# Design review: an antibody Fv against a Methylobacterium DUF1488 protein

The target is a DUF1488 domain-containing protein from Methylobacterium.

Target sequence: MPLERYTHGSPHYDAGTEGAIRFPMTDGQRVIACEITAEVLRDTFGEDGSDPLDEFLRHRAAIEAAASRAFDVGSFPNDLMELTTADFRGARPS

Starting Fv, numbered sequentially along each chain: VH: QVQLLESGAELARPGASVKLSCKASGYTFKTAYMQWVRQRPGQGLEWIGAIDPSDGLTRYSQKFKGKATLTADTSSSTASMQLSSLASEDSAVYYCAREEFTIDYWGQGTSVTVSS VL: DIQMTQSPSSLSASLGGKVTITCKANQDISNHLAWYQHKPGKGPRLLIYYASKLQSGISSRFSGSGSGRDYSFSISNLEPEDAATYYCLQTNKEPVTFGGGTKLEIK

Predicted complex (target, then binder):
């Protein structure tokens, strides 16, 4: 089941993780707390000096697609999914 | 400081449509969702739907699909809700509310009265 | 849909006292619950979010607790301006739903 944007809890900086953006997504059954760090954003999209939240919004479609793909192939028992640069490589699992 | 200024009271006949507006200030409009909630006389609060101003994506309560249409104009920092095919049960106060990580700021409410 | 049963529907309390209001969900909402104060002619005001976190600028006389399906909200050292209607809201699943409200009168 692909993830969709959950419209309760806008993308925001995580108070406990420096430089991370939290954004909620849903498969219709549960809400997954997705997270992407400023380092992963920079390493994936190559933008230096940008505000991480602005960078997230510019690349939001790609980030959400990567989250949905990672969810389809992973297990997330705490409803938390931390994206890494590997999640943006475009490789198909089969 | 975050402010949400809602449009003025509406008086409408059954079957008409009205468009309510919510002008936001004090934050970057496209970075937060805008929620819409109503309260009928003597009743509690009901969620209508939400819009993400960054790309116009909307979600609606099933009860309000076909009744409410949400839009957002980032150039004017204004979210709008159109209510169609008005009936007496649509008479209520309608609120817009910003949601960053939670719904944290509300407008003052817009009264809609539907009478024959 | 997630049903939020809020109790009591109304209560009266004395200045300086303490009240507790509860919300029970018909399924686990994983602390995705907020509490609002609503006075006539104004928009609701956020008091507590994520079950127990105090919103910035809100008095520590307000508190929230709970988990799973069962949540509580308390006001201590009641003041005249605490007279209002209070609502819980769950945002764990769409449609997001409010409790039925609790009208608090200060006598």
């Amino acid at each position: 089941m692909p993830l969709e944007r959950y419209t309760h809890g806008s993308p925001h900086y995580d108070a406990g993780t420096e430089g991370a953006i939290r954004f909620p997504m849903t498969d219709g059954q549960r809400v997954i707390a997705c997270e992407i760090t400023a380092e992963v954003l920079r390493d994936t999209f190559g933008e230096d000096g940008s505000d991480p939240l602005d960078e997230f919004l510019r690349h939001r479609a790609a980030i959400e697609a990567a989250a949905s793909r990672a969810f389809d192939v992973g297990s997330f028992p705490n409803d938390l999914m931390e994206l890494t640069t590997a999640d943006f490589r475009g490789a198909r699992p089969s | 400081q975050v402010q949400l200024l809602e449009s003025g009271a509406e008086l409408a006949r059954p079957g008409a449509s009205v468009k309510l507006s919510c002008k936001a200030s004090g934050y970057t409009f496209k970075t937060a969702y805008m929620q819409w909630v109503r309260q009928r006389p003597g009743q509690g609060l009901e969620w209508i739907g939400a819009i993400d101003p960054s790309d116009g994506l909307t979600r609606y309560s099933q009860k309000f699909k076909g009744k409410a249409t949400l839009t957002a104009d980032t150039s004017s920092s204004t979210a709008s809700m159109q209510l169609s095919s008005l009936a007496s049960e649509d008479s209520a106060v309608y609120y817009c509310a910003r949601e960053e990580f939670t719904i944290d700021y509300w407008g003052q409410g817009t009264s809609v009265t539907v009478s024959s | 849909d997630i049903q939020m049963t809020q109790s009591p529907s109304s209560l009266s309390a004395s200045l300086g006292g303490k009240v507790t209001i509860t919300c029970k969900a018909n399924q686990d909402i994983s602390n995705h619950l907020a509490w609002y104060q609503h006075k006539p002619g104004k928009g609701p005001r956020l008091l507590i979010y994520y079950a127990s976190k105090l919103q910035s600028g809100i008095s520590s006389r307000f508190s929230g607790s709970g988990s799973g399906r069962d949540y509580s909200f308390s006001i201590s050292n009641l003041e005249p301006e605490d007279a209002a209607t209070y609502y819980c809201l769950q945002t764990n699943k769409e449609p997001v739903t409010f409790g039925g409200g609790t009208k608090l009168e200060i006598k």

All structures and outcomes here are computed predictions, and real binding may differ.

## S to Y at VH position 54

Changing S to Y at position 54, in CDR-H2, is predicted to be beneficial. The starting design cannot be placed reliably on the target, whereas the mutant settles with VH Y54 against L57 in a target helix. The larger side chain may help by covering that leucine, though there are no earlier contacts to compare. This mutant becomes the best design so far.

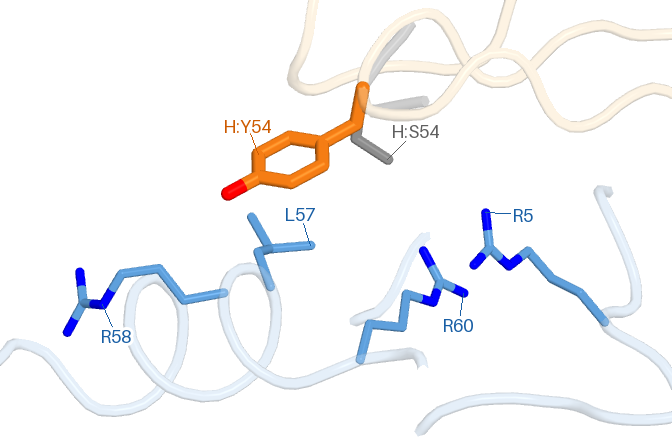
S to Y at VH position 54, with the old side chain in gray, the new one in orange and target R5, L57, R58 and R60 in blue. The close-ups each come from a single predicted structure, whose polar contacts are dashed; only those that persist from model to model count as bonds in the text.

## D to G at VH position 52

The change from D to G at position 52, also in CDR-H2, is predicted to be deleterious. VH D52 forms salt bridges with target R5 and R60, and with glycine the Fv has no dependable placement. Removing the negative charge that pairs with these arginines is the likely cause, so D52 stays.

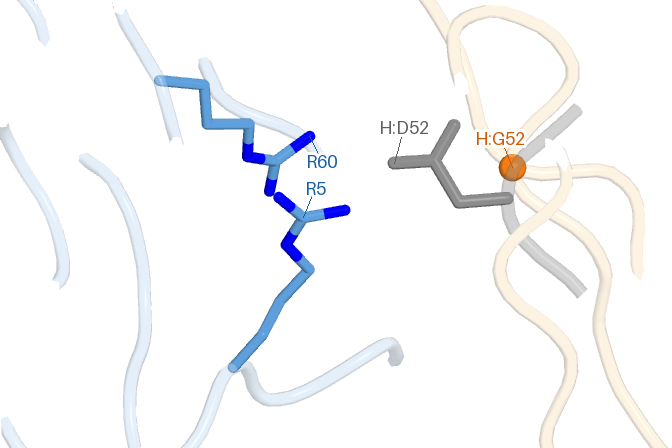
D to G at VH position 52, beside target R5 and R60.

## Y to F at VH position 54

A mutant with Y to F at position 54 is predicted to be strongly deleterious. VH Y54 rests against target L57, and phenylalanine keeps the ring, yet the complex becomes uncertain. Only the hydroxyl is removed, and it has no identified partner, so the contacts do not explain the loss. Y54 is retained.

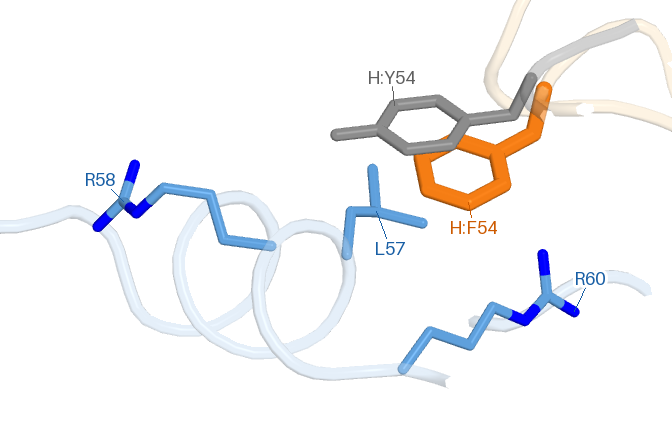
Y to F at VH position 54, with target L57, R58 and R60.

## F to L at VH position 101

In CDR-H3, F to L at position 101 is predicted to be beneficial. The old and new side chains each lie against target H12. This contact evidently needs no aromatic ring on the binder, and the smaller, more flexible leucine may fit the histidine more easily. The best design so far now carries VH Y54 and L101.

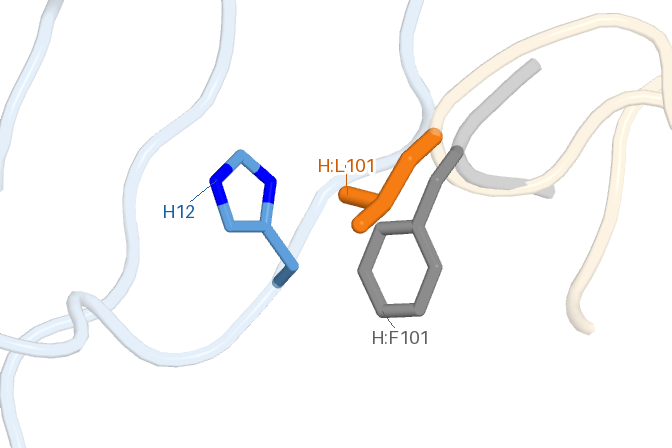
F to L at VH position 101, next to target H12.

## Y to F at VH position 33

Going from Y to F at position 33, in CDR-H1, is predicted to be deleterious. VH Y33 lies along target loop residues T7, G9 and S10 and hydrogen bonds to target R60. Phenylalanine keeps the loop packing, adds contact with target R5 and makes a backbone hydrogen bond to S10, while VH T31 reaches target L57. The bond to R60 disappears, however, which probably outweighs these gains. The change is dropped.

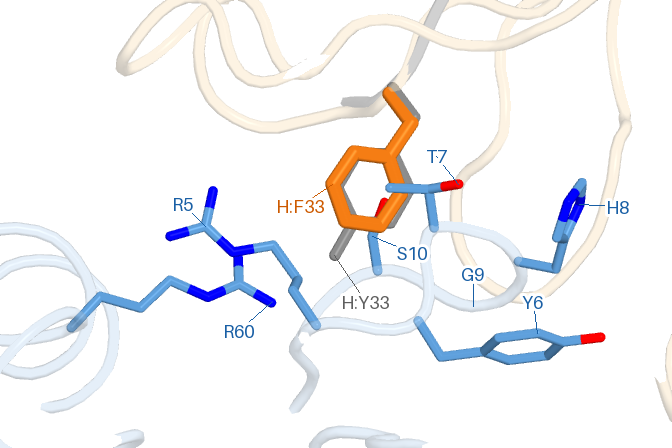
Y to F at VH position 33, with target R5 through S10 and R60.

## L to S at VH position 57

The CDR-H2 change L to S at position 57 is predicted to be strongly deleterious. VH L57 leans on target R5, and the serine mutant finds no well-defined position on the target. Leucine plausibly supports the long arginine side chain in a way that a short polar residue cannot. The leucine is kept.

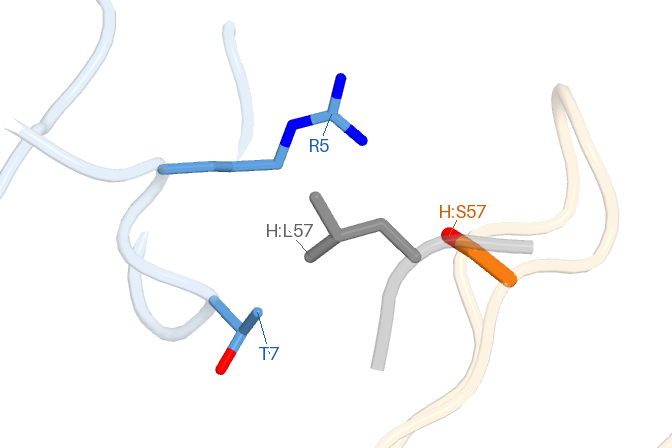
L to S at VH position 57, near target R5 and T7.

## K to L at VL position 93

Changing K to L at position 93, in CDR-L3, is predicted to be neutral. Either residue hydrogen bonds to target Y6 through its backbone, an interaction that does not need the lysine side chain. Leucine adds contact with target Q29 to no apparent advantage, and the best design so far keeps K93.

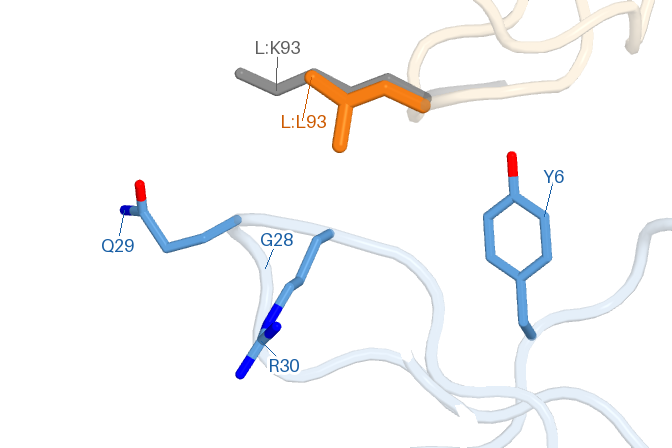
K to L at VL position 93, with target Y6, G28, Q29 and R30.

## D to S at VH position 52

The mutant carrying D to S at position 52 is predicted to be strongly deleterious. Serine only grazes target R5 and R60, where aspartate forms salt bridges, and VH R59 also loses its salt bridge to target E4. VH T31 gains packing against target L53 and L57, and VL E94 gains a hydrogen bond to target H8, but these do not compensate. Together with the glycine result, this points to a need for the carboxylate, and D52 remains.

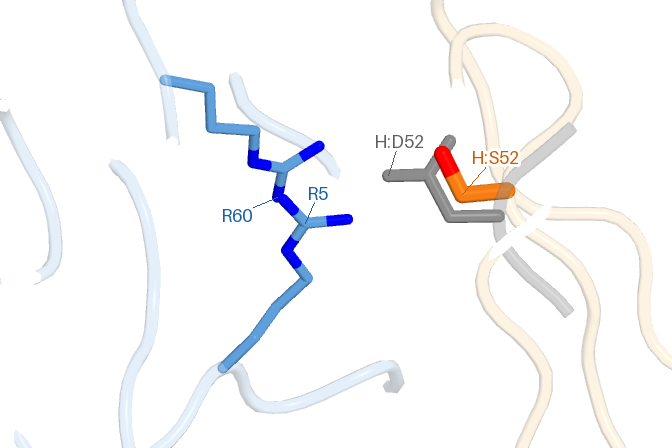
D to S at VH position 52, with target R5 and R60.

## D to N at VH position 55

In CDR-H2, D to N at position 55 is predicted to be strongly deleterious. VH D55 makes a salt bridge with target R5, and with asparagine the placement of the Fv becomes unreliable. Because the amide nearly preserves the size and shape of the acid, charge is probably what matters. D55 is retained.

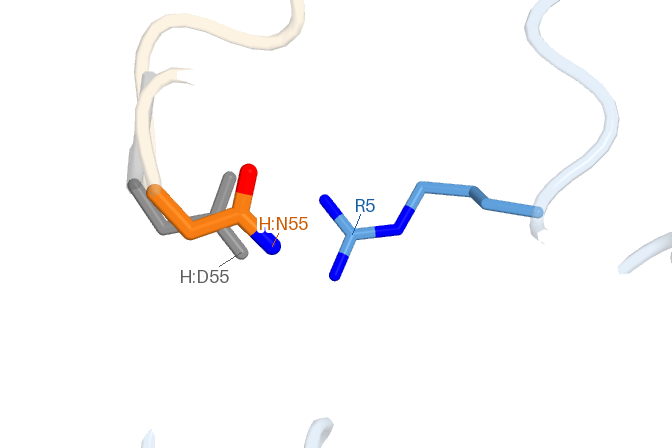
D to N at VH position 55, with the mutant overlaid on the earlier design's pose beside target R5.

## Y to S at VH position 54

Reverting Y to S at position 54, now alongside VH L101, is predicted to be deleterious. Tyrosine's packing against target L57 gives way to glancing contact with target R5, L57 and R60. A new salt bridge from VH K30 to target D54 and a hydrogen bond from VH Y33 to the backbone of target Y6 do not make up the difference. This agrees with the first mutant, and Y54 stays.

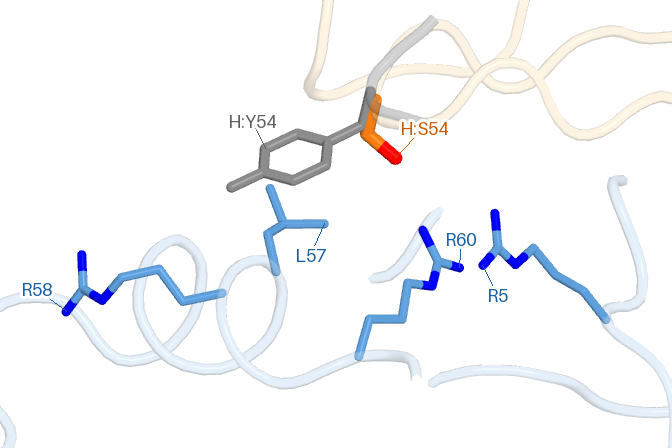
Y to S at VH position 54, with target R5, L57, R58 and R60.

## Y to E at VH position 54

A change of Y to E at position 54 is predicted to be neutral. Glutamate gives up the packing against target L57 and finds no lasting partner, while VH Y33 gains contact with target R5. Longer-range attraction to the target's arginines might offset the loss, though no salt bridge confirms it. The best design so far is unchanged.

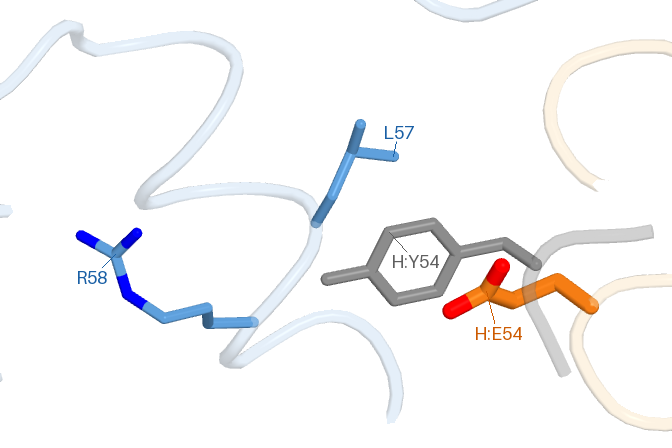
Y to E at VH position 54, near target L57 and R58.

## E to D at VH position 99

Shortening E to D at position 99, in CDR-H3, is predicted to be strongly beneficial. Like glutamate, aspartate sits against target H8, hydrogen bonds to the backbone of G9 and uses its own backbone to bond with S10. It lacks glutamate's hydrogen bond to H8.

Elsewhere, VH Y33 gains packing against target Y6 and a hydrogen bond to its backbone, while VL E94 loses contact with Y6. VH T31 also meets target L53. The shorter acid may let the target loop settle closer to CDR-H1. The change joins VH Y54 and L101 in the best design so far.

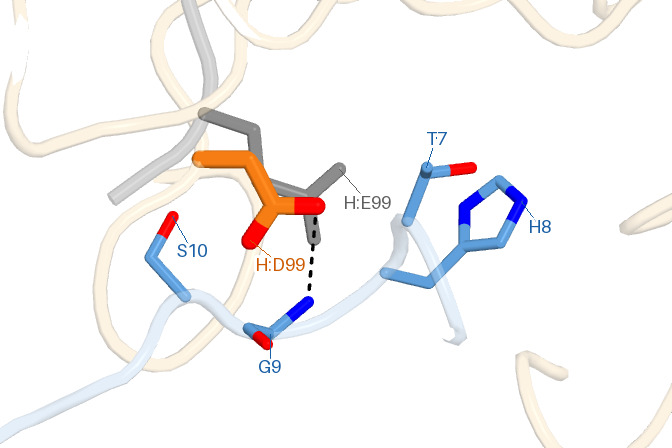
E to D at VH position 99, with target T7, H8, G9 and S10.

## E to K at VH position 100

The charge reversal E to K at position 100, in CDR-H3, is predicted to be neutral. The hydrogen bond to target S10 runs from backbone to backbone and survives the change, which suggests that side-chain charge matters little here. E100 is kept.

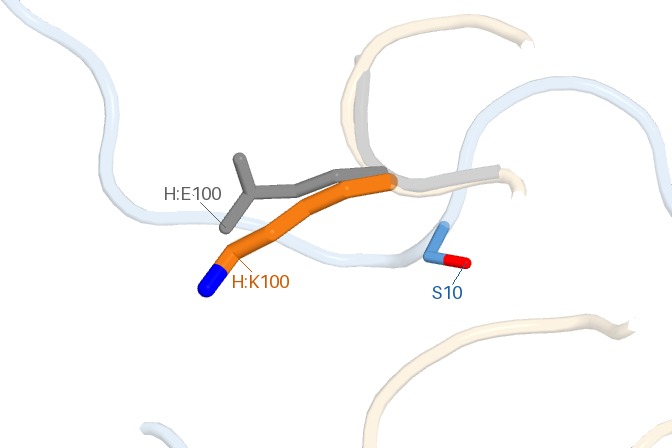
E to K at VH position 100, beside target S10.

## Y to R at VH position 54

Changing Y to R at position 54 is predicted to be deleterious. Arginine still lies against target L57, but VH T31 loses contact with target L53, and VH Y33 with target P11. A positive charge may be unwelcome near the target's arginines. Since glutamate is tolerated without touching target L57, that packing alone cannot explain the preferences here. Y54 remains.

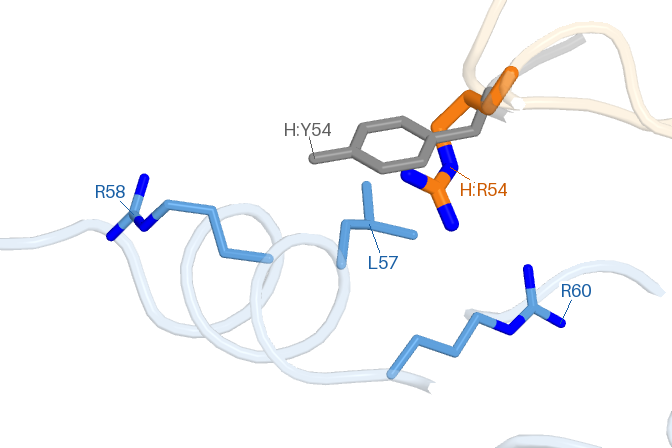
Y to R at VH position 54, with target L57, R58 and R60.

## Y to W at VH position 33

The mutant with Y to W at position 33 is predicted to be deleterious. Tryptophan keeps the hydrogen bonds with target Y6 and S10, but loses the bond to R60 and the packing against G9 and P11.

VH Y54 gains a hydrogen bond to the backbone of target L57, VL T91 meets target H8, and VL E94 meets target T7. However, VL E94 loses its hold on H8, and VL N92 loses its backbone bond with target V31. The bulkier ring seems to shift the interface, and the missing R60 bond echoes the phenylalanine mutant at this position. Y33 is retained.

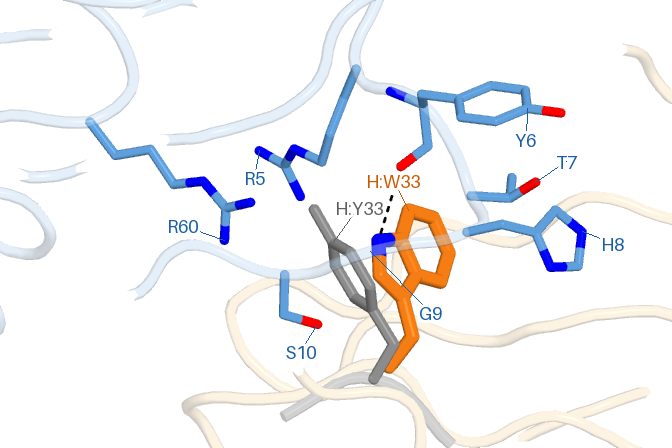
Y to W at VH position 33, with target R5 through S10 and R60.

## The design with VH Y54, D99 and L101

The best design overall carries three VH changes: S to Y at position 54, E to D at position 99 and F to L at position 101. Together they are predicted to be strongly beneficial relative to the start, and the interface is modelled with confidence.

Final sequence: VH: QVQLLESGAELARPGASVKLSCKASGYTFKTAYMQWVRQRPGQGLEWIGAIDPYDGLTRYSQKFKGKATLTADTSSSTASMQLSSLASEDSAVYYCARDELTIDYWGQGTSVTVSS VL: DIQMTQSPSSLSASLGGKVTITCKANQDISNHLAWYQHKPGKGPRLLIYYASKLQSGISSRFSGSGSGRDYSFSISNLEPEDAATYYCLQTNKEPVTFGGGTKLEIK

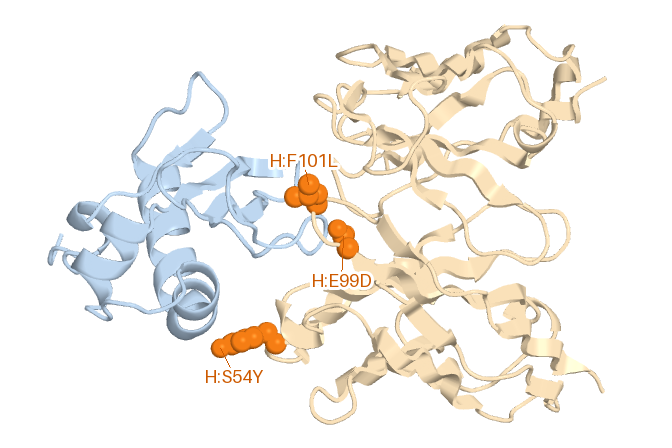
The whole final complex, with the target in pale blue, the binder in pale orange and the side chains changed from the start as orange spheres.

## What this target wants from a binder

The predictions favor a binder that holds the target loop from R5 to H12 together with R60 on the nearby helix. For the arginines, they favor acids at VH 52 and 55, leucine at VH 57 against R5, and tyrosine at VH 33 to span the loop and hydrogen bond to R60. Along the loop, aspartate is preferred to glutamate at VH 99, and leucine to phenylalanine at VH 101. Tyrosine suits VH 54, with glutamate about equal.

VH Q35 and W47 and VL E94 and V96 surround target H8, while VL H32 and N92 reach target V31, but their preferences are untested. VH 100 and VL 93 bond through their backbones, and each tolerates the change tried.

The predictions argue against neutralizing VH 52 or 55, putting serine at VH 57, using phenylalanine or tryptophan at VH 33, or placing serine, phenylalanine or arginine at VH 54. They favor preserving the polar interactions with target R5 and R60 over collecting extra contacts elsewhere.